The target is an RNA polymerase sigma-70 region 4 domain-containing protein from Prevotella.

Target sequence: MDDLSKELQDFLISMGKDEKRFGERLTGYTRQIINMLYSTDAQILEEYYGLFGQEPHRLDDLAHRYKVSPEIMQQGIEACLRKIAVSPEWQQIKPLTKLKAIRIK

Starting antibody Fv, numbered sequentially along each chain: VH: EVQLVESGGGLVQPGGSLRLSCAASGFTFIFYVMHWVRQAPGKGLEWVASINGLLGFTYYADSVKGRFTISADTSKNTAYLQMNSLRAEDTAVYYCARDDFDYQSVNAFGYWGQGTLVTVSS VL: DIQMTQSPSSLSASVGDRVTITCRASQSIFSLLAWYQQKPGKAPKLLIYSASNLASGVPSRFSGSRSGTDFTLTISSLQPEDFATYYCQQQFRDKHTFGQGTKVEIK

Folding the sequences together gives this model.
Amino acid sequence: MDDLSKELQDFLISMGKDEKRFGERLTGYTRQIINMLYSTDAQILEEYYGLFGQEPHRLDDLAHRYKVSPEIMQQGIEACLRKIAVSPEWQQIKPLTKLKAIRIK
Amino acid sequence: EVQLVESGGGLVQPGGSLRLSCAASGFTFIFYVMHWVRQAPGKGLEWVASINGLLGFTYYADSVKGRFTISADTSKNTAYLQMNSLRAEDTAVYYCARDDFDYQSVNAFGYWGQGTLVTVSS
Amino acid sequence: DIQMTQSPSSLSASVGDRVTITCRASQSIFSLLAWYQQKPGKAPKLLIYSASNLASGVPSRFSGSRSGTDFTLTISSLQPEDFATYYCQQQFRDKHTFGQGTKVEIK
């Protein structure tokens, strides 16, 4: 996984763990950017990272549900991350995720 | 070199069926979304269907949903469009197309086949 | 569903003219818009992707821009080989709606 995709993944993991930390504006932008993808790709990302009020699903469970191997599901998720990570839409909001992520404590 | 070659067009009666093929070469088929786009005589372009080669998900225009099925055979590097319950308004040149992949994230159709004509007439 | 309203439906211009074609999306599609050129009897050719980026091998006289849901294709100095029909296409999510096309004719 390339550095841009890994950076996006770390943010999505953090959002899935504690969405309230990021506020409605940034959460809303994130939802809109994910919704640029095909609807099934967007749903897979939301399920895998536990976004927008749901629990994260394990890779094996997603792979089973969508009738693919875990390796193929992982490749699909990485392709979706790459598409978002290099998009101008994500690059424009990425600095906001870093300001929100800075903690004094 | 990326190439897409459509085949299977022809004359068919209303209510009939036809299967189109899109033979792909020069790329690893499963990493791309493949599309069918049609153009009725003297009319504009209309997106018809898409298939994700890796995960197999399919998407359809409302005008063909329930009648057409897009599929792929990755071992043959080929996409298919099964067209059932054909109507006169399905008469068109059918193009297959692939997403442009050369730099990330863009869903534009960078590669197109030559098209195959489907005529639905009594 | 997202509608793409393309204008004009046709235009006539002389070699060397600046030509502008517009598309409006019925809702936000971000920058997910492409422009295609199609000559009679041929498949479409990608000109512009992501609203403003030139596809490989496309002459620099072609450019694209976005203002909100309004998108513009510009040919800065029309050449004889630019006689064609031009289509915009949005690619937001699952459905990839085309505009109705603009036929560019040489006077």

Every structure and effect on binding here is a computer prediction, not a measurement.

Round 1 tries heavy-chain Q104→D + light-chain F30→S. Q104 has no stable target contact, while F30, in CDR-L1, rests against target Q32, M36 and E89. Predicted binding seems weaker than for the starting design, so both mutations are dropped. D104 finds no partner, S30 no longer reaches Q32, and light-chain D94 stops packing against target S39. Serine probably covers this patch less well than a ring.

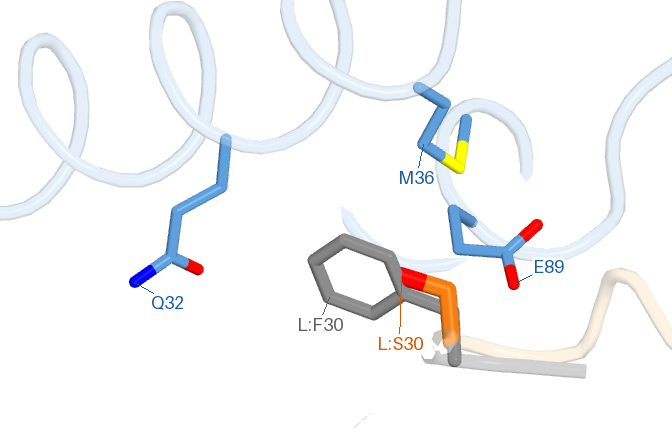
Light-chain F30→S beside target Q32, M36 and E89, with the old side chain gray, the new one orange and target residues blue. Only one of the repeated predictions is pictured each time, with dashes for its possible hydrogen bonds; some don't hold up in repeat predictions, and the text doesn't count them.

Round 2 is heavy-chain L55→F + light-chain R93→L. L55, in CDR-H2, touches target V68. R93, in CDR-L3, packs against target N35 and S39 and hydrogen-bonds to N35's side chain and backbone, while its own backbone bonds to M36's. The computed call is much worse, and the pair is discarded. No reliable pose emerges, but leucine's lack of a polar tip for N35 is a plausible cause.

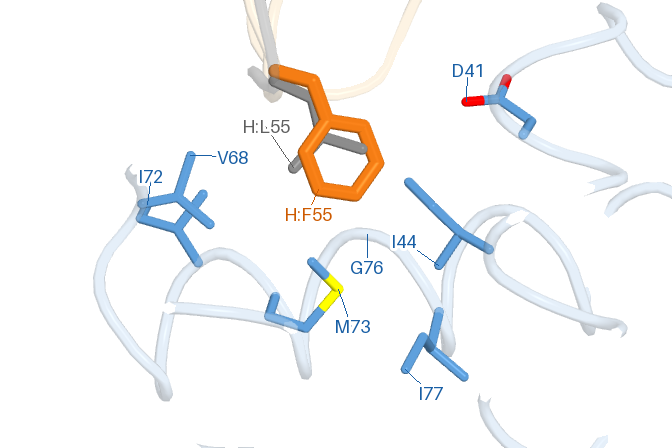
Heavy-chain L55→F near target D41, I44, V68, I72, M73 and G76.

Round 3 combines heavy-chain F57→I + light-chain F92→W + light-chain R93→Y. F57 lies against target T40, I44 and Y66, and F92 against N35 and M36, next to R93's hydrogen bonds. Placed in the starting design, these shift predicted binding very unfavorably and are not kept. The pose is uncertain, and with three contact residues changed, none can be singled out.

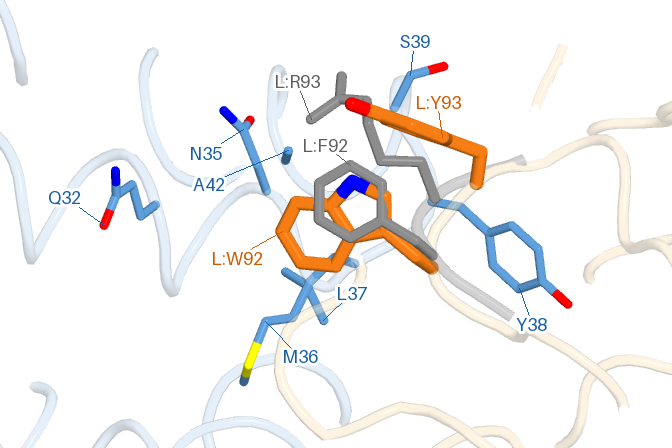
Light-chain F92→W and R93→Y around target Q32, N35, M36 and S39.

Round 4 pairs heavy-chain N107→S + light-chain R93→Y. N107, in CDR-H3, only grazes target K83, whereas R93 grips N35. Owing to this pair, the modelled complex weakens sharply, so the starting design stays. There is no dependable pose, though N107's small role makes the lost arginine the likelier cause.

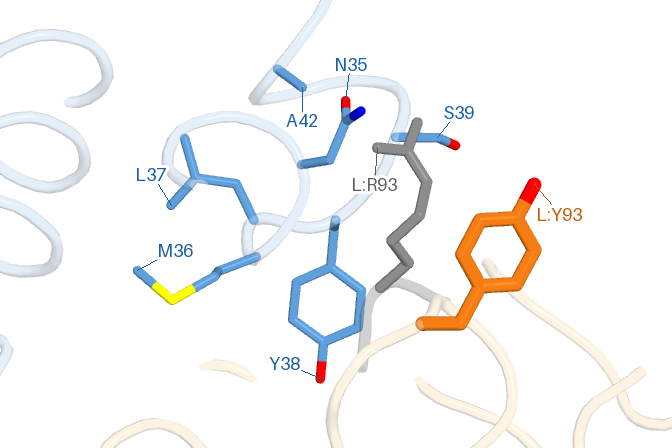
Light-chain R93→Y with target N35, M36 and S39.

Round 5 tests heavy-chain Y59→V + light-chain R93→T. Y59 leans on target Y38 and hydrogen-bonds to T40, close to R93's site at N35 and S39. Predicted affinity declines steeply, and neither mutation stays. The binder cannot be placed with confidence. Both replacements are short and branched, and probably cannot reach the old partners.

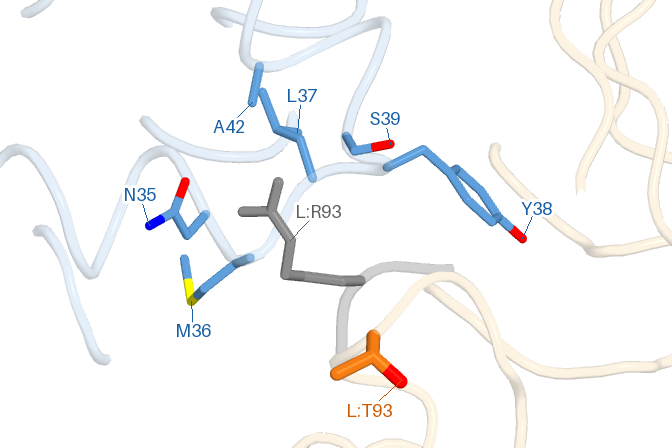
Light-chain R93→T facing target N35, M36 and S39.

Round 6 makes light-chain S31→T + L32→T. S31 has both a side-chain and a backbone hydrogen bond with target E89, and L32 touches M36. The binder's predicted hold is essentially unchanged, and the starting design remains. T31 keeps a hydrogen bond to E89, though the backbone one goes, and T32 still meets M36. Threonine's hydroxyl and methyl apparently cover both jobs.

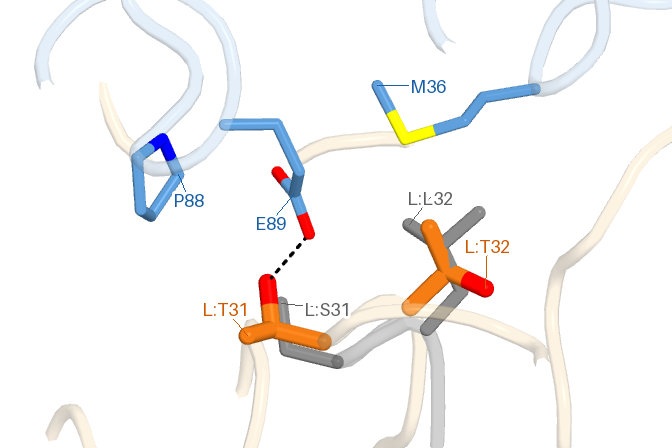
Light-chain S31→T and L32→T beside target M36, P88 and E89.

Round 7 brings heavy-chain I30→V + N52→E. I30, in CDR-H1, makes no lasting contact, and N52, in CDR-H2, just brushes target D41. Predicted binding seems stronger, making this the best design so far. V30 remains out of contact, and E52 sits near D41, a like charge. Heavy-chain L55 moves from target V68 to G76, and Y59 loses its bond to T40. These contacts don't explain the gain.

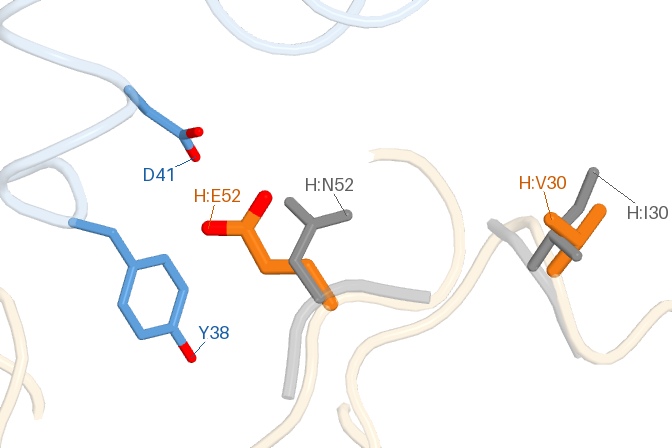
Heavy-chain N52→E and I30→V, with target Y38 and D41.

Round 8 adds heavy-chain F57→V + heavy-chain Q104→D + light-chain D94→Q to that design. F57 covers target T40, I44 and Y66, Q104 has no regular partner, and D94 packs against target S39, hydrogen-bonding to its side chain and backbone. The predicted call is far worse, so all three are dropped. No convincing pose forms. Shrinking the ring or lengthening the S39 partner could each be responsible.

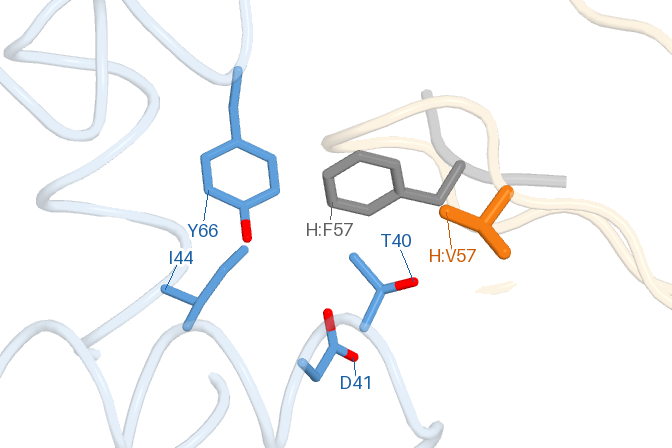
Heavy-chain F57→V against target T40, D41, I44 and Y66.

Round 9 tries heavy-chain F57→Y + light-chain S31→L + light-chain D94→L. This alters the ring over target I44 and the hydrogen-bond partners of target E89 and S39. In the best design so far, these shift modelled binding very unfavorably and are set aside. The pose is unresolved. Leucine side chains cannot hydrogen-bond, which may account for the loss, so tyrosine's own effect is unknown.

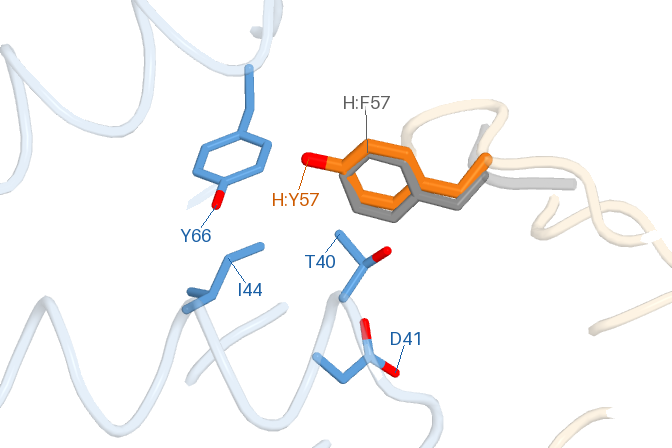
Heavy-chain F57→Y near target T40, D41, I44 and Y66, with the variant laid onto the earlier design's pose.

Round 10 is light-chain F30→Q + D94→I, replacing the ring on target Q32, M36 and E89 and the carboxylate on S39. The predicted complex weakens greatly, and the pair is rejected. No trustworthy placement appears. Three different D94 replacements now accompany large losses, suggesting that S39 prefers a short hydrogen-bond acceptor, although none is tested alone.

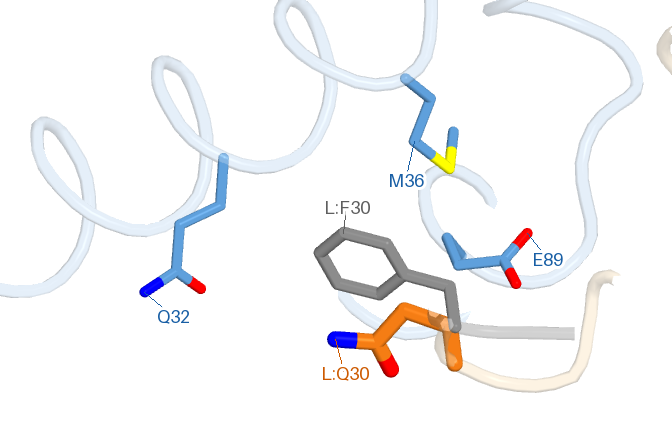
Light-chain F30→Q near target Q32, M36 and E89, with the variant overlaid on the earlier design's pose.

Round 11 combines heavy-chain F57→I + heavy-chain Y103→Q + light-chain F30→Q. Y103 rests on target R82, while F57 and F30 each span three target residues. Expected affinity falls far below the best design so far, which stands. I57 keeps only T40, Q30 keeps only Q32, and Q103 has no stable contact. Light-chain S31 also loses both bonds to E89. A new hydrogen bond from heavy-chain N107 to target M36's backbone seems poor compensation for three rings.

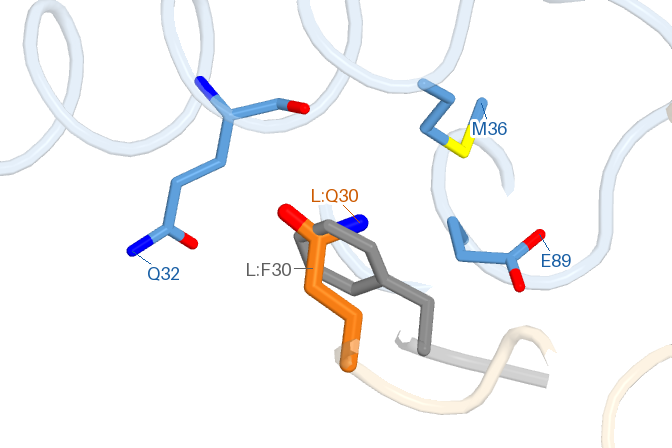
Light-chain F30→Q alongside target Q32, M36 and E89.

Round 12 tests heavy-chain L55→F + G110→V. L55 now touches target G76, and G110, in CDR-H3, has no persistent contact. The binder's modelled hold tightens, and both mutations carry forward. F55 reaches target D41, I44 and M73 as well as G76, while V110 stays off the target and heavy-chain Y103 leaves R82. The ring probably fills a largely nonpolar hollow that leucine underfills, though V110 could help indirectly. This also points to light-chain R93→L as the problem in round 2.

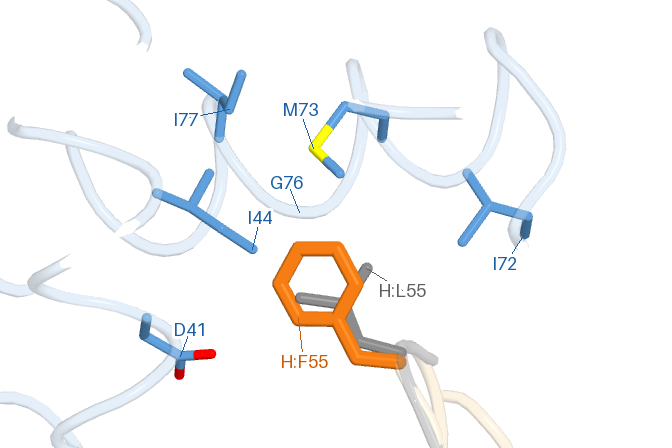
Heavy-chain L55→F among target D41, I44, I72, M73 and G76.

Round 13 pairs heavy-chain V106→D + light-chain R93→Y. V106 has no settled contact, and R93 still bonds to target N35 and M36. Predicted binding seems much weaker, so the round 12 design stays. Y93 holds none of arginine's contacts, and D106 brings a negative charge near target E89, whose backbone bond with light-chain S31 disappears. Lost bonds and repulsion likely outweigh new hydrogen bonds from heavy-chain N107 to target K83 and light-chain H96 to target Y38.

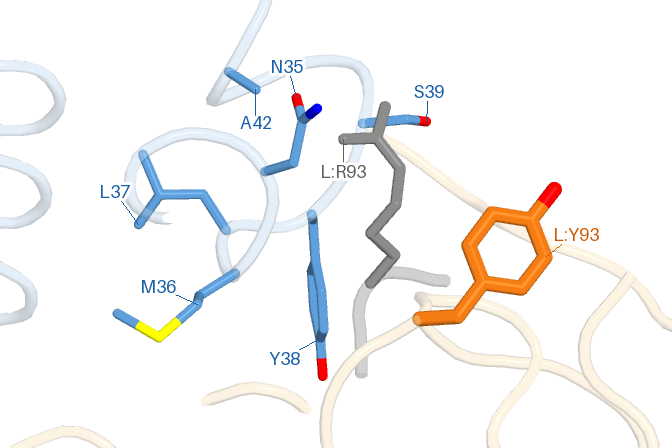
Light-chain R93→Y next to target N35, M36 and S39.

Round 14 makes heavy-chain F31→N + F101→G + D102→T. F31 is in CDR-H1, the others are in CDR-H3, and none contacts the target consistently. The computed call is better, and this becomes the best design so far. N31 stays clear, G101 skims target K83, and T102 skims A79 and K83. Heavy-chain Y103 now packs on target A79, and E52 on Y38. Shedding bulk and adding flexibility may let CDR-H3 settle closer, but the credit cannot be divided.

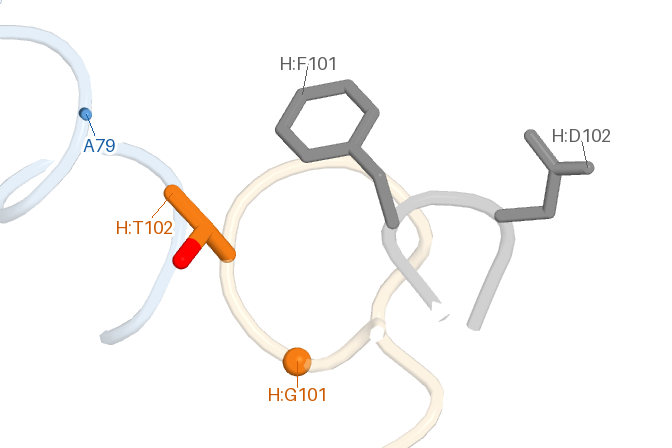
Heavy-chain F101→G and D102→T near target A79, with the old binder laid onto the new pose.

Round 15 tries heavy-chain F57→S + Y59→A. F57 covers target T40, I44 and Y66, while Y59 sits on Y38 and is again bonded to T40. The pair shifts predicted binding very unfavorably and is dropped. S57 touches and hydrogen-bonds to T40 but misses I44 and Y66, and A59 loses contact. Heavy-chain H35 takes up target Y38, while E52 leaves it and L54 leaves Q75. New polar contacts apparently cannot replace two broad rings.

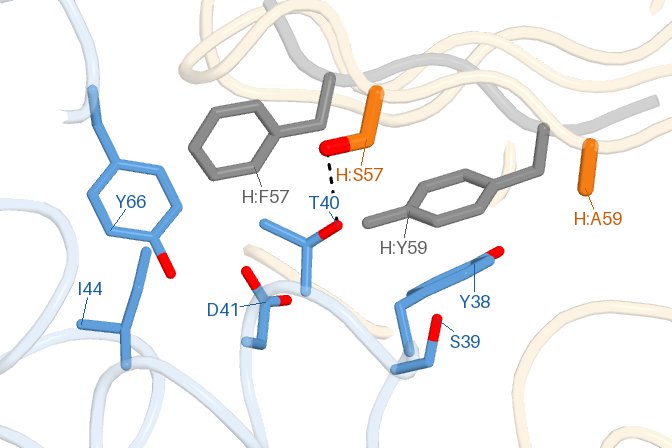
Heavy-chain F57→S and Y59→A over target Y38, T40, I44 and Y66.

Round 16 is light-chain S31→Q + Q91→I. S31 has a backbone hydrogen bond with target E89, and Q91 lightly touches M36. The modelled complex weakens, and neither mutation is kept. Q31 merely grazes E89, and I91 has no stable partner. Light-chain D94's packing moves from target S39 to Y38, and heavy-chain Y103 leaves A79. Glutamine may be too long for a spot that accepts serine or threonine.

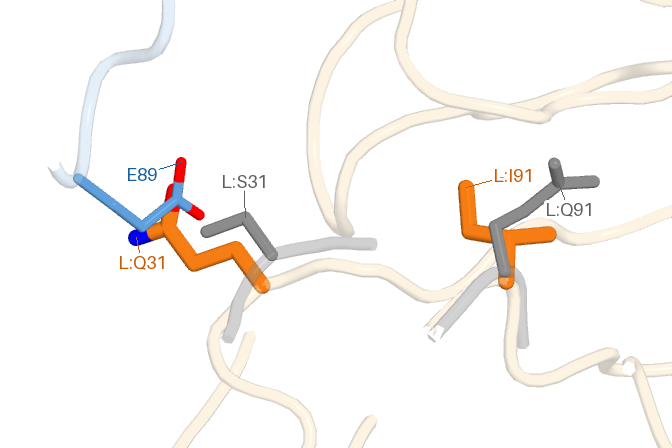
Light-chain S31→Q and Q91→I, with target E89.

The overall best is the round 14 design, predicted to bind far better than the start, with a confidently modelled interface. It carries heavy-chain I30→V + F31→N + N52→E + L55→F + F101→G + D102→T + G110→V, and its light chain is unchanged.

Final sequence: VH: EVQLVESGGGLVQPGGSLRLSCAASGFTFVNYVMHWVRQAPGKGLEWVASIEGLFGFTYYADSVKGRFTISADTSKNTAYLQMNSLRAEDTAVYYCARDDGTYQSVNAFVYWGQGTLVTVSS VL: DIQMTQSPSSLSASVGDRVTITCRASQSIFSLLAWYQQKPGKAPKLLIYSASNLASGVPSRFSGSRSGTDFTLTISSLQPEDFATYYCQQQFRDKHTFGQGTKVEIK

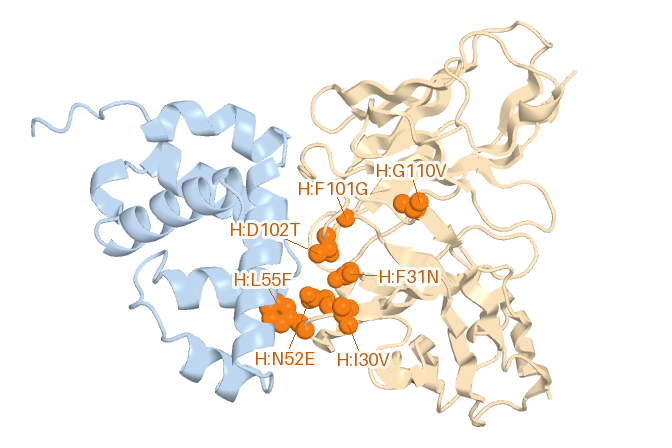
The whole final complex, with the target pale blue, the binder pale orange and side chains that differ from the start as orange spheres.

For this target, the predictions favor an aromatic CDR-H2 on the heavy chain: F55 against target I44, I72, M73 and G76, F57 across T40, I44 and Y66, and Y59 on Y38 and T40. Heavy-chain L54 adds packing on target I72 and Q75, and a less bulky CDR-H3 accompanies Y103 resting on A79. On the light chain, they favor long, polar R93 at target N35, short, acidic D94 at S39, and a small hydroxyl residue at 31 beside E89. Light-chain F30, L32 and F92 cover target M36, with threonine tolerated at 32.

Since mutations always come in groups, single-position preferences are inferences. Still, the predictions argue against replacing light-chain R93 or D94, shrinking the rings at heavy-chain 57 and 59 or light-chain 30, and possibly adding negative charge near target E89.